A binder at this site on the SCP2 sterol-binding domain-containing protein from Lichenicola had to cover a largely helical surface of mixed chemistry. Tryptophan, methionine, tyrosine and leucine side chains offered surface to bury, but they lay among polar and charged groups that need either water or a partner. All structures and effects described here came from computational prediction, and nothing was measured in a laboratory.

Target sequence: MSETQEIIEAIKEKSQLLSTLGHRVRIDLKDAGSILIDATEPDVAVTEADEDTEAETIITLSSENMQKLLSGKLNAMWAYTLGQLKIEGSQGVALKLSSLLKD

Starting nanobody (VHH) sequence: QVQLVESGGGLVQAGDSLRLACAASGISARDVEFGWFRQAPGKEREYIARITPGDGRPYYADSVKGRYTISRDNAKNTAYLQMNSLKPEDTANYYCAALKAYIVNGELLFTVYWGQGTQVTVSS

A model of the two together, with the target as the first chain:
């Protein structure tokens, strides 16, 4: 199972919480693939994507830092401040997503 | 204007303790999450510890867990970092930061304020 697929499965474990996000977010893993989280419908879709997949908000970070976010070791606001996480689009959506994922 | 001023750094021996302070002005300590960071020469700035507003819950990086304690005194508008069992590898410039989060038109935003740093040098 690829690093990207492992992260997709970890995100899917949080699907009920993600239903409140209400937006499409793409996560670009610097050292791996891209992930689309589509929470615009009650059935949240978490799928493999590429850099051409449209999303309102794009979050870019390493797969290592993504794992740290999922485990709660990395706080998204501080990571963004330190340049370990980049956001294109809505900062509010990206931060809401990161809050939903850390549990 | 918001200002954070770190103090308490200095030269100490391995095994010693130091207490850093971060005095805030122009912003209320109770409204911010304080963070402590450090940067050794030639290395990236490293997260060390943070303490939430409100309930004052601390979090620590693995590199300092069990040796460092973050705290806050809202009456003095100050955050603290107690550093015990210091090692030469703890030598760095230590920075305080304050993160204030707020909601504008339903959207979460935040601002980070940084101090200028205080040097800690641990000799063997």
């Amino acid at each position: 199972m690829s690093e990207t697929q492992e992260i997709i499965e970890a995100i899917k474990e949080k699907s009920q919480l993600l239903s409140t996000l209400g937006h499409r977010v793409r996560i670009d893993l610097k050292d791996a693939g891209s992930i689309l989280i589509d929470a615009t419908e009650p059935d949240v879709a978490v799928t493999e994507a590429d850099e051409d997949t449209e999303a309102e908000t794009i979050i870019t970070l390493s797969s290592e830092n993504m794992q740290k976010l999922l485990s709660g070791k990395l706080n998204a606001m501080w990571a963004y401040t330190l340049g370990q996480l980049k956001i294109e689009g809505s900062q509010g959506v990206a931060l809401k997503l990161s809050s939903l994922l850390k549990d | 204007q918001v200002q954070l001023v770190e103090s308490g750094g200095g030269l100490v021996q391995a095994g010693d303790s130091l207490r850093l302070a971060c005095a805030a002005s122009g912003i209320s300590a109770r409204d911010v999450e304080f963070g402590w960071f450090r940067q050794a020469p030639g290395k990236e700035r490293e997260y060390i510890a943070r303490i939430t507003p409100g309930d004052g819950r601390p979090y620590y990086a693995d590199s300092v867990k069990g040796r460092y304690t973050i705290s806050r005194d809202n009456a003095k508008n100050t955050a603290y970092l107690q550093m015990n069992s210091l090692k030469p590898e703890d030598t760095a410039n230590y920075y305080c930061a304050a993160l204030k989060a707020y909601i504008v038109n339903g959207e979460l935003l935040f601002t980070v304020y940084w101090g200028q740093g205080t040097q800690v040098t641990v000799s063997s």

Numbering ran sequentially along each chain, without an antibody scheme. All mutations were in the nanobody, and each mutant was built from and compared with the current lead, initially the starting sequence.

The first mutant, Asn105Asp/Phe110Tyr, altered CDR3. Asn105 had no lasting contact, whereas Phe110 lay against target Met77, Tyr80, Gln91 and Leu95. Predicted binding was weaker, and the mutant could not be placed reliably on the target. Either the added charge or the new hydroxyl could have been responsible.

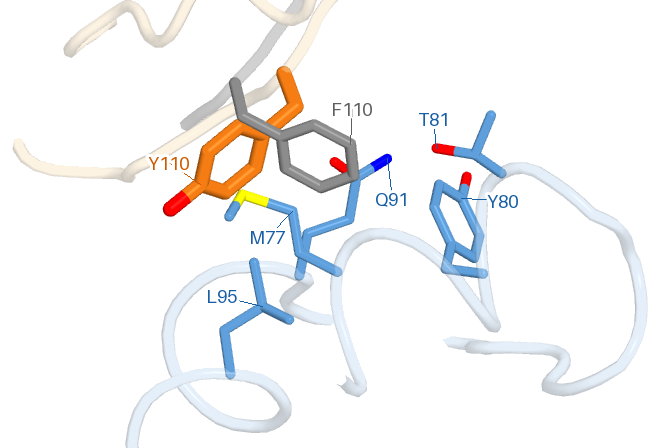
Phe110Tyr is shown with the old side chain in gray, the new one in orange, and target Met77, Tyr80, Thr81, Gln91 and Leu95 in blue. Here and below, any dashes link polar atoms that lie close in one sampled model; a bond that most other predictions lack is treated as absent in the text.

Gly35Asp/Phe110Tyr combined the same ring substitution with a carboxylate in CDR1, where Gly35 only grazed target Trp78. Computed binding went down sharply. No dependable complex emerged, so it was unclear whether either new polar group could find a partner in this combination.

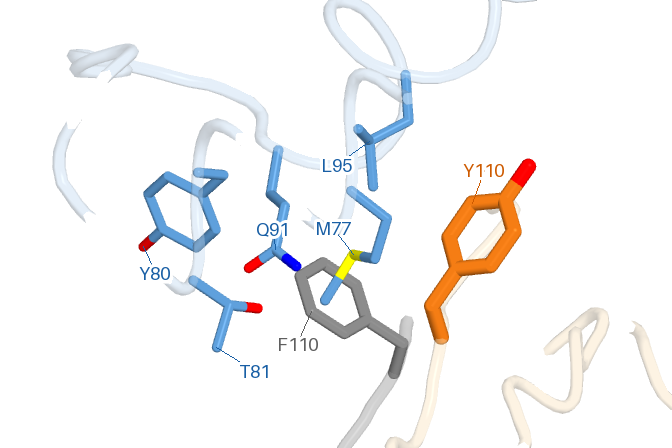
Phe110Tyr is shown beside target Met77, Tyr80, Thr81, Gln91 and Leu95.

In Ala101Thr/Phe110Tyr, the tyrosine was accompanied by a change at CDR3 Ala101, which made no consistent contact. This mutant came out behind in the prediction, with an uncertain placement. Both mutations added hydroxyls, which are costly to bury unless the surrounding geometry supplies hydrogen bonds, and the starting interface may not have done so.

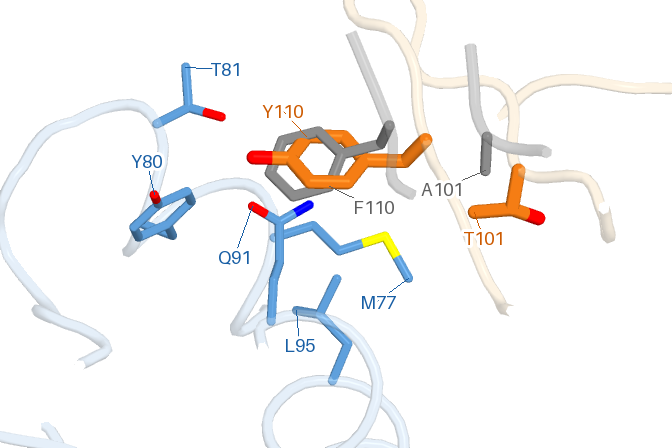
Ala101Thr/Phe110Tyr is shown with target Met77, Tyr80, Thr81, Gln91 and Leu95.

Leu108Arg/Val112Asn replaced two aliphatic CDR3 residues: Leu108 rested on target Leu95, and Val112 on target Trp78 and Thr81. Predicted affinity was lower, and no clear binding mode remained. A charge and an amide were plausibly poor substitutes for hydrocarbon against these largely nonpolar partners.

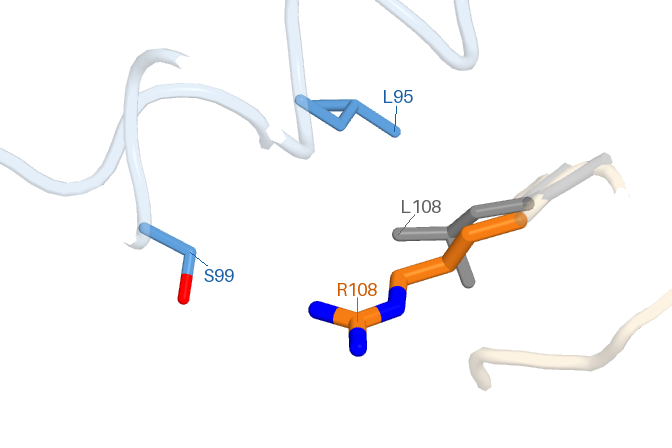
Leu108Arg is shown near target Leu95 and Ser99.

Gly35Ile/Phe110Pro enlarged the glycine beside target Trp78 and removed the ring that reached from target Met77 to Leu95. The mutant was predicted to bind far worse, and its position was unresolved. Proline may have sacrificed packing and distorted the loop, although crowding by isoleucine could also have contributed.

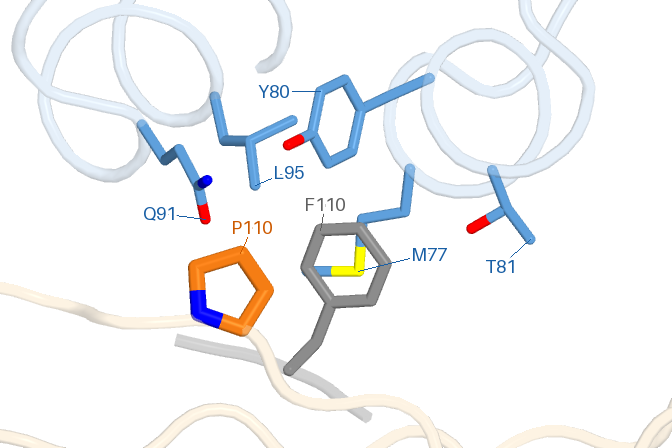
Phe110Pro is shown among target Met77, Tyr80, Thr81, Gln91 and Leu95.

Leu99Thr/Phe110Tyr paired the tyrosine with a shorter, more polar residue at CDR3 Leu99, which contacted target Met77 and Trp78. Predicted binding was much weaker, with no trustworthy arrangement of the chains. Changing two neighbours of target Met77 at once may have loosened the nonpolar centre of the interface.

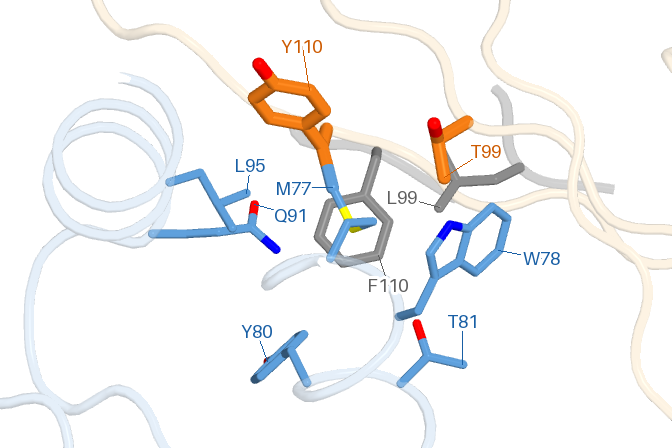
Leu99Thr/Phe110Tyr is shown with target residues including Met77, Trp78 and Tyr80.

Leu99Phe/Leu108Ile kept both positions hydrophobic while reshaping the leucines that met target Met77 and Trp78, and target Leu95, respectively. Computed binding went down. The new contacts could not be assigned, but the result suggested that shape mattered as well as hydrophobicity.

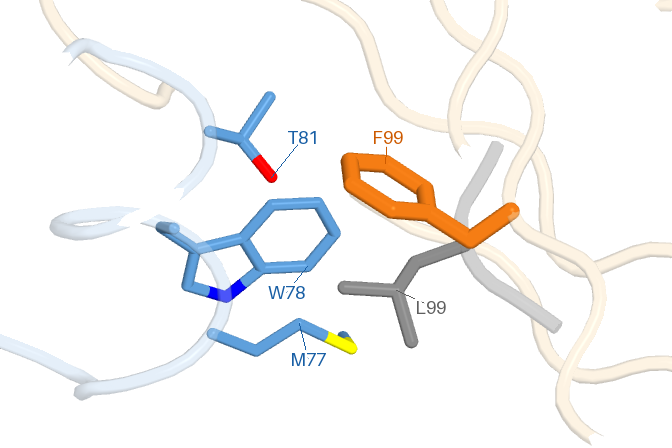
Leu99Phe is shown beside target Met77, Trp78 and Thr81.

The same two leucines became β-branched residues in Leu99Ile/Leu108Thr. This pair was predicted to bind worse and had no well-defined orientation. Threonine may have been too short and polar to cover target Leu95, though its effect was not separated from that of the isoleucine.

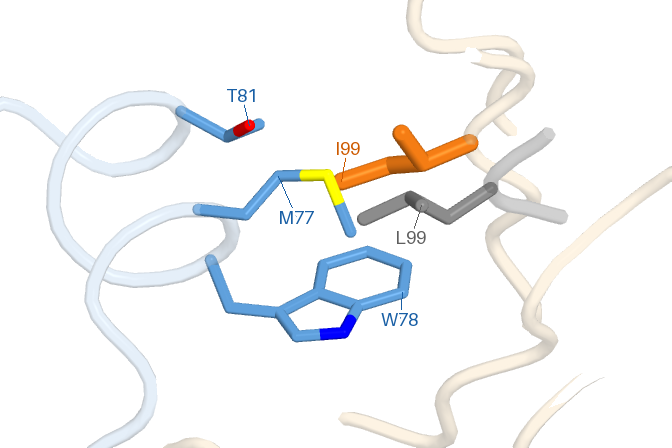
Leu99Ile is shown beside target Met77, Trp78 and Thr81.

Leu99Tyr/Phe110Ser put a ring where leucine had met target Met77 and Trp78, and removed the ring next to target Tyr80 and Leu95. Predicted affinity was far lower. No credible complex was obtained; presumably, aromatic bulk at one position could not replace packing lost at the other.

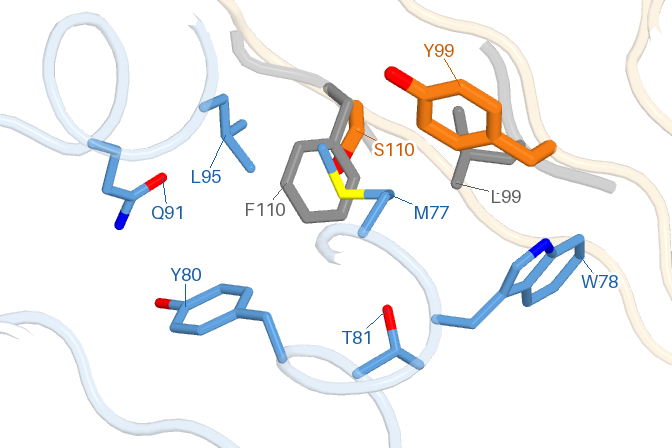
Leu99Tyr/Phe110Ser is shown with target residues including Met77, Trp78, Tyr80 and Leu95.

Glu107Asp/Leu109Ile made conservative changes in CDR3, where Glu107 hydrogen-bonded to target Ser90 and Leu109 brushed target Gln91. The mutant came out behind in the prediction and could not be positioned with confidence. A shorter acid might have missed the serine, or β-branching might have altered the loop.

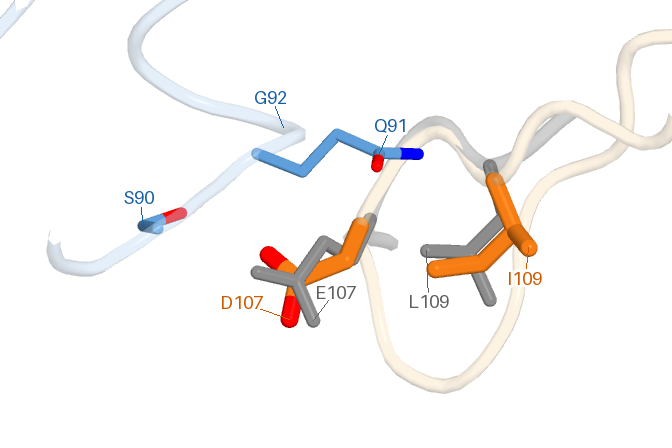
Glu107Asp/Leu109Ile is superimposed on the earlier design's pose, with target Ser90, Gln91 and Gly92.

Leu99Trp/Glu107Tyr placed large aromatics at the contact with target Met77 and Trp78 and at the hydrogen bond to target Ser90. Predicted binding was weaker. The geometry was too uncertain to show why, although either ring could have been difficult to accommodate.

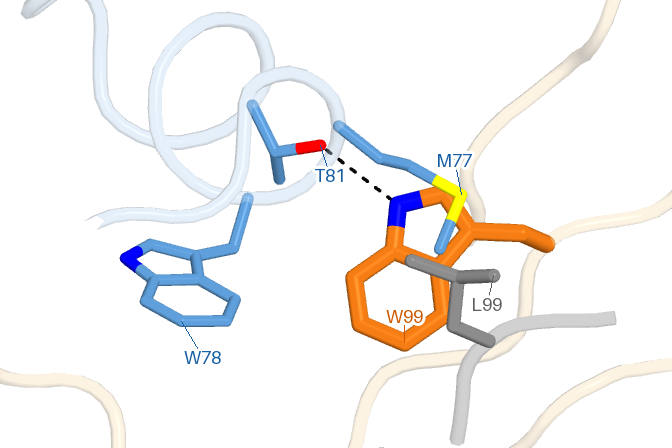
Leu99Trp is shown beside target Met77, Trp78 and Thr81.

Leu99Ile/Val112Thr preserved the size of two residues bordering target Trp78, with Leu99 also touching target Met77 and Val112 target Thr81. Computed binding was essentially unchanged, and the starting sequence remained the current lead. Ile99 kept the leucine's partners, while Thr112 left the tryptophan but both contacted and hydrogen-bonded to target Thr81. The polar gain may have offset the lost packing.

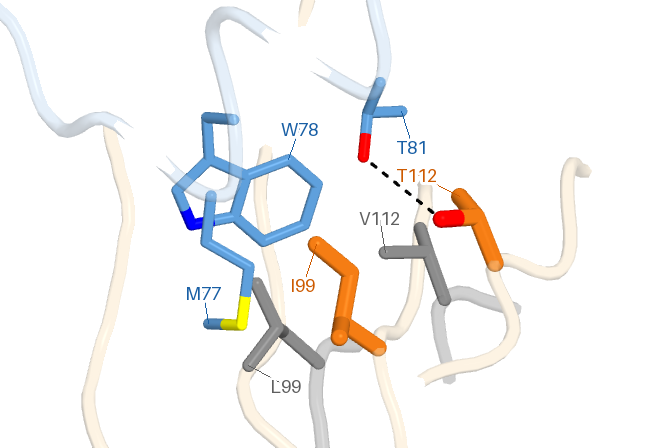
Leu99Ile/Val112Thr is shown with target Met77, Trp78 and Thr81.

Gly35Asp/Pro58Ala changed the CDR1 glycine at the edge of target Trp78 and a CDR2 proline without a stable contact. Predicted binding was much stronger, and this mutant became the current lead. Asp35 lay against target Trp78 and hydrogen-bonded to it, presumably through the indole NH. Binder Glu33 switched its hydrogen bond from that tryptophan to target Asn75, and framework Tyr47 gained contact with target Leu74 and Asn75, while framework Trp114 lost target Thr81. Aspartate may thus have satisfied the indole and freed the glutamate for another partner. Ala58 still made no regular contact, but removing proline could have helped the backbone adjust, so neither mutation could be credited alone.

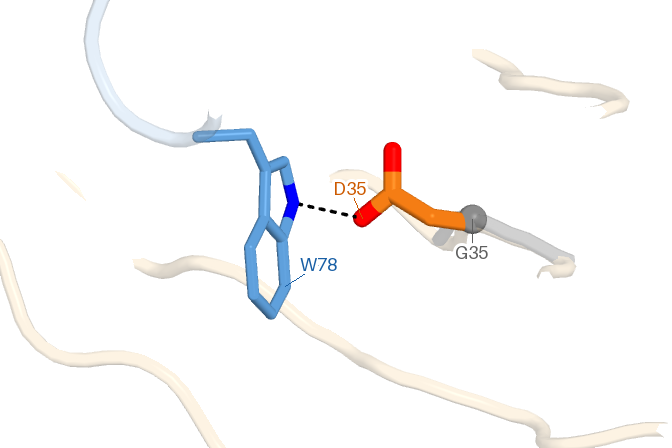
Gly35Asp is shown beside target Trp78, with the previous binder superimposed on the new pose.

On this background, Phe110Lys/Tyr113Leu removed two CDR3 aromatics. Phe110 now contacted target Met77, Tyr80 and Leu95, while Tyr113 only skimmed target Trp78. Computed binding went down steeply, leaving no reliable placement. A flexible, charged lysine was probably ill suited to that hydrophobic patch, and the tyrosine may also have supported the loop.

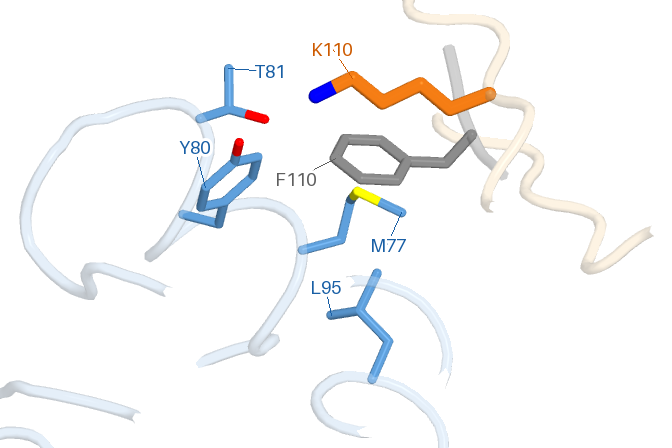
Phe110Lys is shown among target Met77, Tyr80, Thr81 and Leu95.

Tyr59Arg/Phe110Gln exchanged the same phenylalanine for a neutral amide and replaced CDR2 Tyr59, which rested on target Gly72. The mutant came out far behind in the prediction. Its contacts were indeterminate, but the loss was consistent with a need for flat aromatic surface at one or both positions.

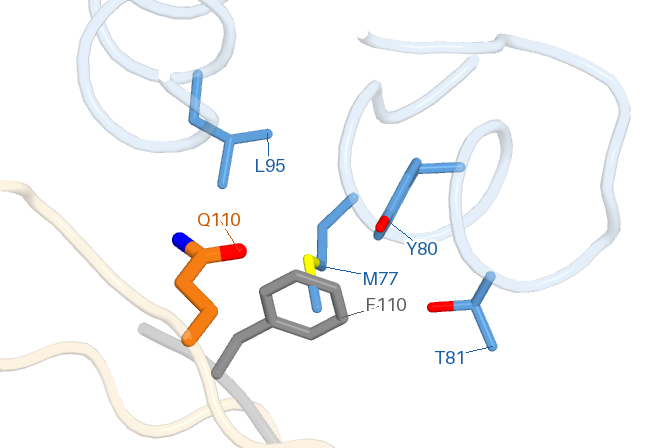
Phe110Gln is shown among target Met77, Tyr80, Thr81 and Leu95.

Ala101Thr/Phe110Tyr was then applied to the current lead, in which Ala101 touched target Met77 and Phe110 met target Met77, Tyr80 and Leu95. Predicted affinity was higher, and both mutations were carried forward. Thr101 retained the methionine contact. Tyr110 preserved the ring's packing and added hydrogen bonds to target Thr81 and the backbone of target Met77. The identical pair had weakened predicted binding in the starting sequence, so its value depended on Gly35Asp/Pro58Ala. The rearranged interface probably brought the tyrosine hydroxyl within reach of partners, although the threonine's share was not isolated.

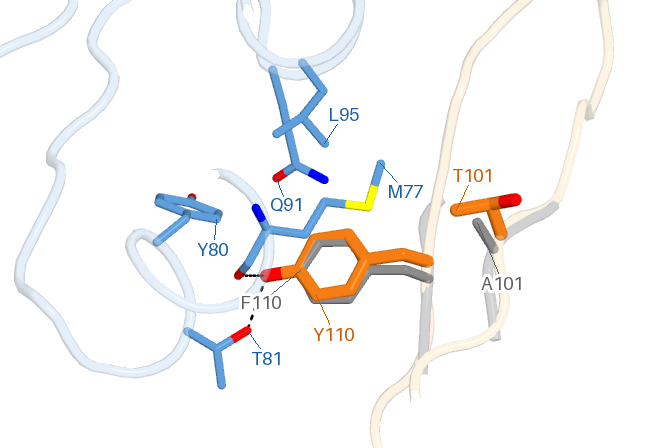
Ala101Thr/Phe110Tyr is shown with target Met77, Tyr80, Thr81, Gln91 and Leu95.

Arg50Tyr/Leu99Ile altered CDR2 Arg50, which hydrogen-bonded to the backbone of target Gly72 and lay along target Asn75, together with the leucine on target Met77 and Trp78. The mutant was predicted to bind much worse, and no convincing complex formed. Because Ile99 had been tolerated in one earlier pairing, loss of the arginine's long, hydrogen-donating side chain was the likelier cause, though the background differed.

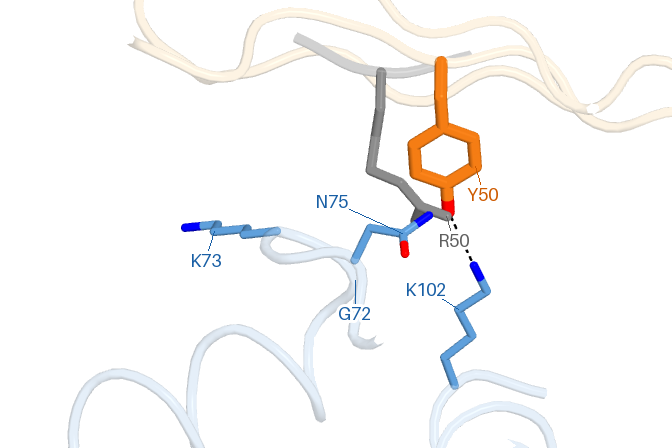
Arg50Tyr is shown near target Gly72, Lys73, Asn75 and Lys102.

Asp35Gly/Tyr110Phe restored two starting residues, replacing the side chains that hydrogen-bonded to target Trp78 and to target Met77 and Thr81. Predicted binding was far weaker. Gly35 scarcely reached the tryptophan, and Phe110 kept only its packing with target Met77 and Leu95. Binder Glu33 returned from target Asn75 to Trp78, and binder Tyr47 lost target Leu74 and Trp78, although binder Val112 regained target Thr81. This reversal supported a joint role for Asp35 and Tyr110 in organizing the interface, which Ala58 and Thr101 did not sustain without them.

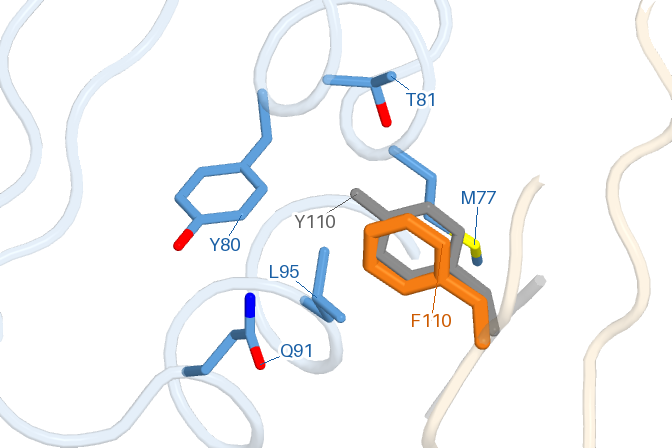
Tyr110Phe is shown among target Met77, Tyr80, Thr81, Gln91 and Leu95.

Glu33Asn/Leu108Phe shortened and neutralized the CDR1 residue bonded to target Asn75 and enlarged the leucine lying against target Met77 and Leu95. Computed binding went down markedly, and the mutant's orientation was uncertain. Asparagine may have fallen short of its partner, or the rigid ring may have fitted poorly where leucine had sat.

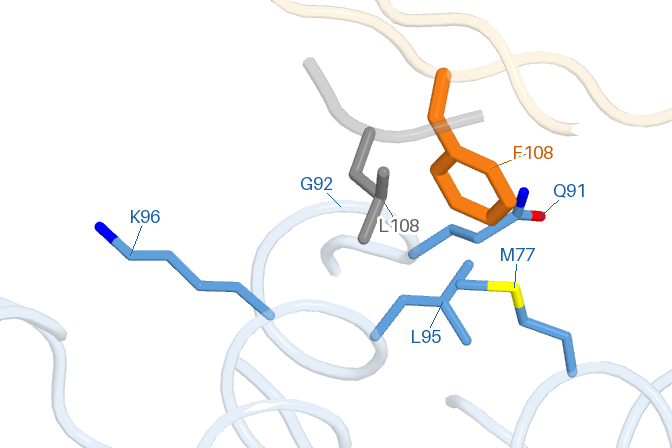
Leu108Phe is superimposed on the earlier design's pose, with target Met77, Gln91, Gly92, Leu95 and Lys96.

The best design overall was Gly35Asp/Pro58Ala/Ala101Thr/Phe110Tyr. It was predicted to bind far better than the starting nanobody, with moderate confidence in the modelled interface.

Final sequence: QVQLVESGGGLVQAGDSLRLACAASGISARDVEFDWFRQAPGKEREYIARITPGDGRAYYADSVKGRYTISRDNAKNTAYLQMNSLKPEDTANYYCAALKTYIVNGELLYTVYWGQGTQVTVSS

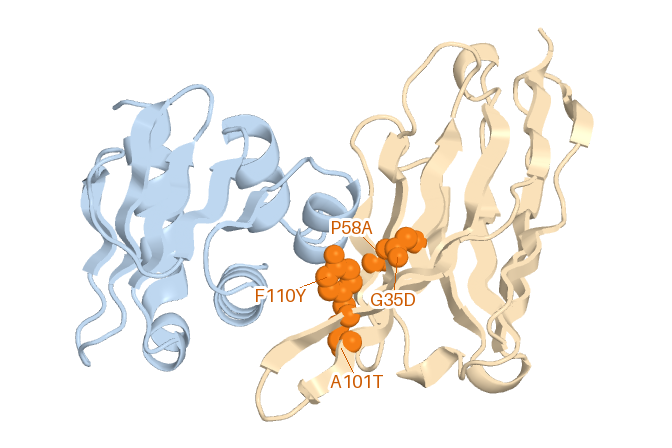
The whole final complex is shown with the target in pale blue, the binder in pale orange and the side chains that differ from the start as orange spheres.

Taken together, the predictions favored a binder that enclosed target Met77 and Trp78 in nonpolar side chains while pairing the nearby polar groups. Binder Phe37, Tyr47, Ala97, Leu99, Val112 and Trp114 surrounded the tryptophan, with Asp35 supplying its hydrogen bond. Medium-sized aliphatic residues suited binder positions 99 and 108, and position 110 favored an aromatic ring against target Met77, Tyr80 and Leu95. Tyrosine there, alongside Thr101, was preferred only once Asp35 and Ala58 were present. At the rim, the favored design used long polar side chains, Glu33 and Arg50, to reach target Asn75 and the Gly72 backbone. Binder Arg57 and Asp62 formed salt bridges with target Asp103 and Lys73, respectively, but were never varied.

The predictions disfavored mutants with a nonaromatic residue at binder position 110, an aromatic or polar residue at 99 or 108, or a replacement for Glu33 or Arg50. Because all mutations came in pairs, these preferences were inferred from patterns, and a polar group that was unfavorable in one setting could become favorable when its neighbours changed.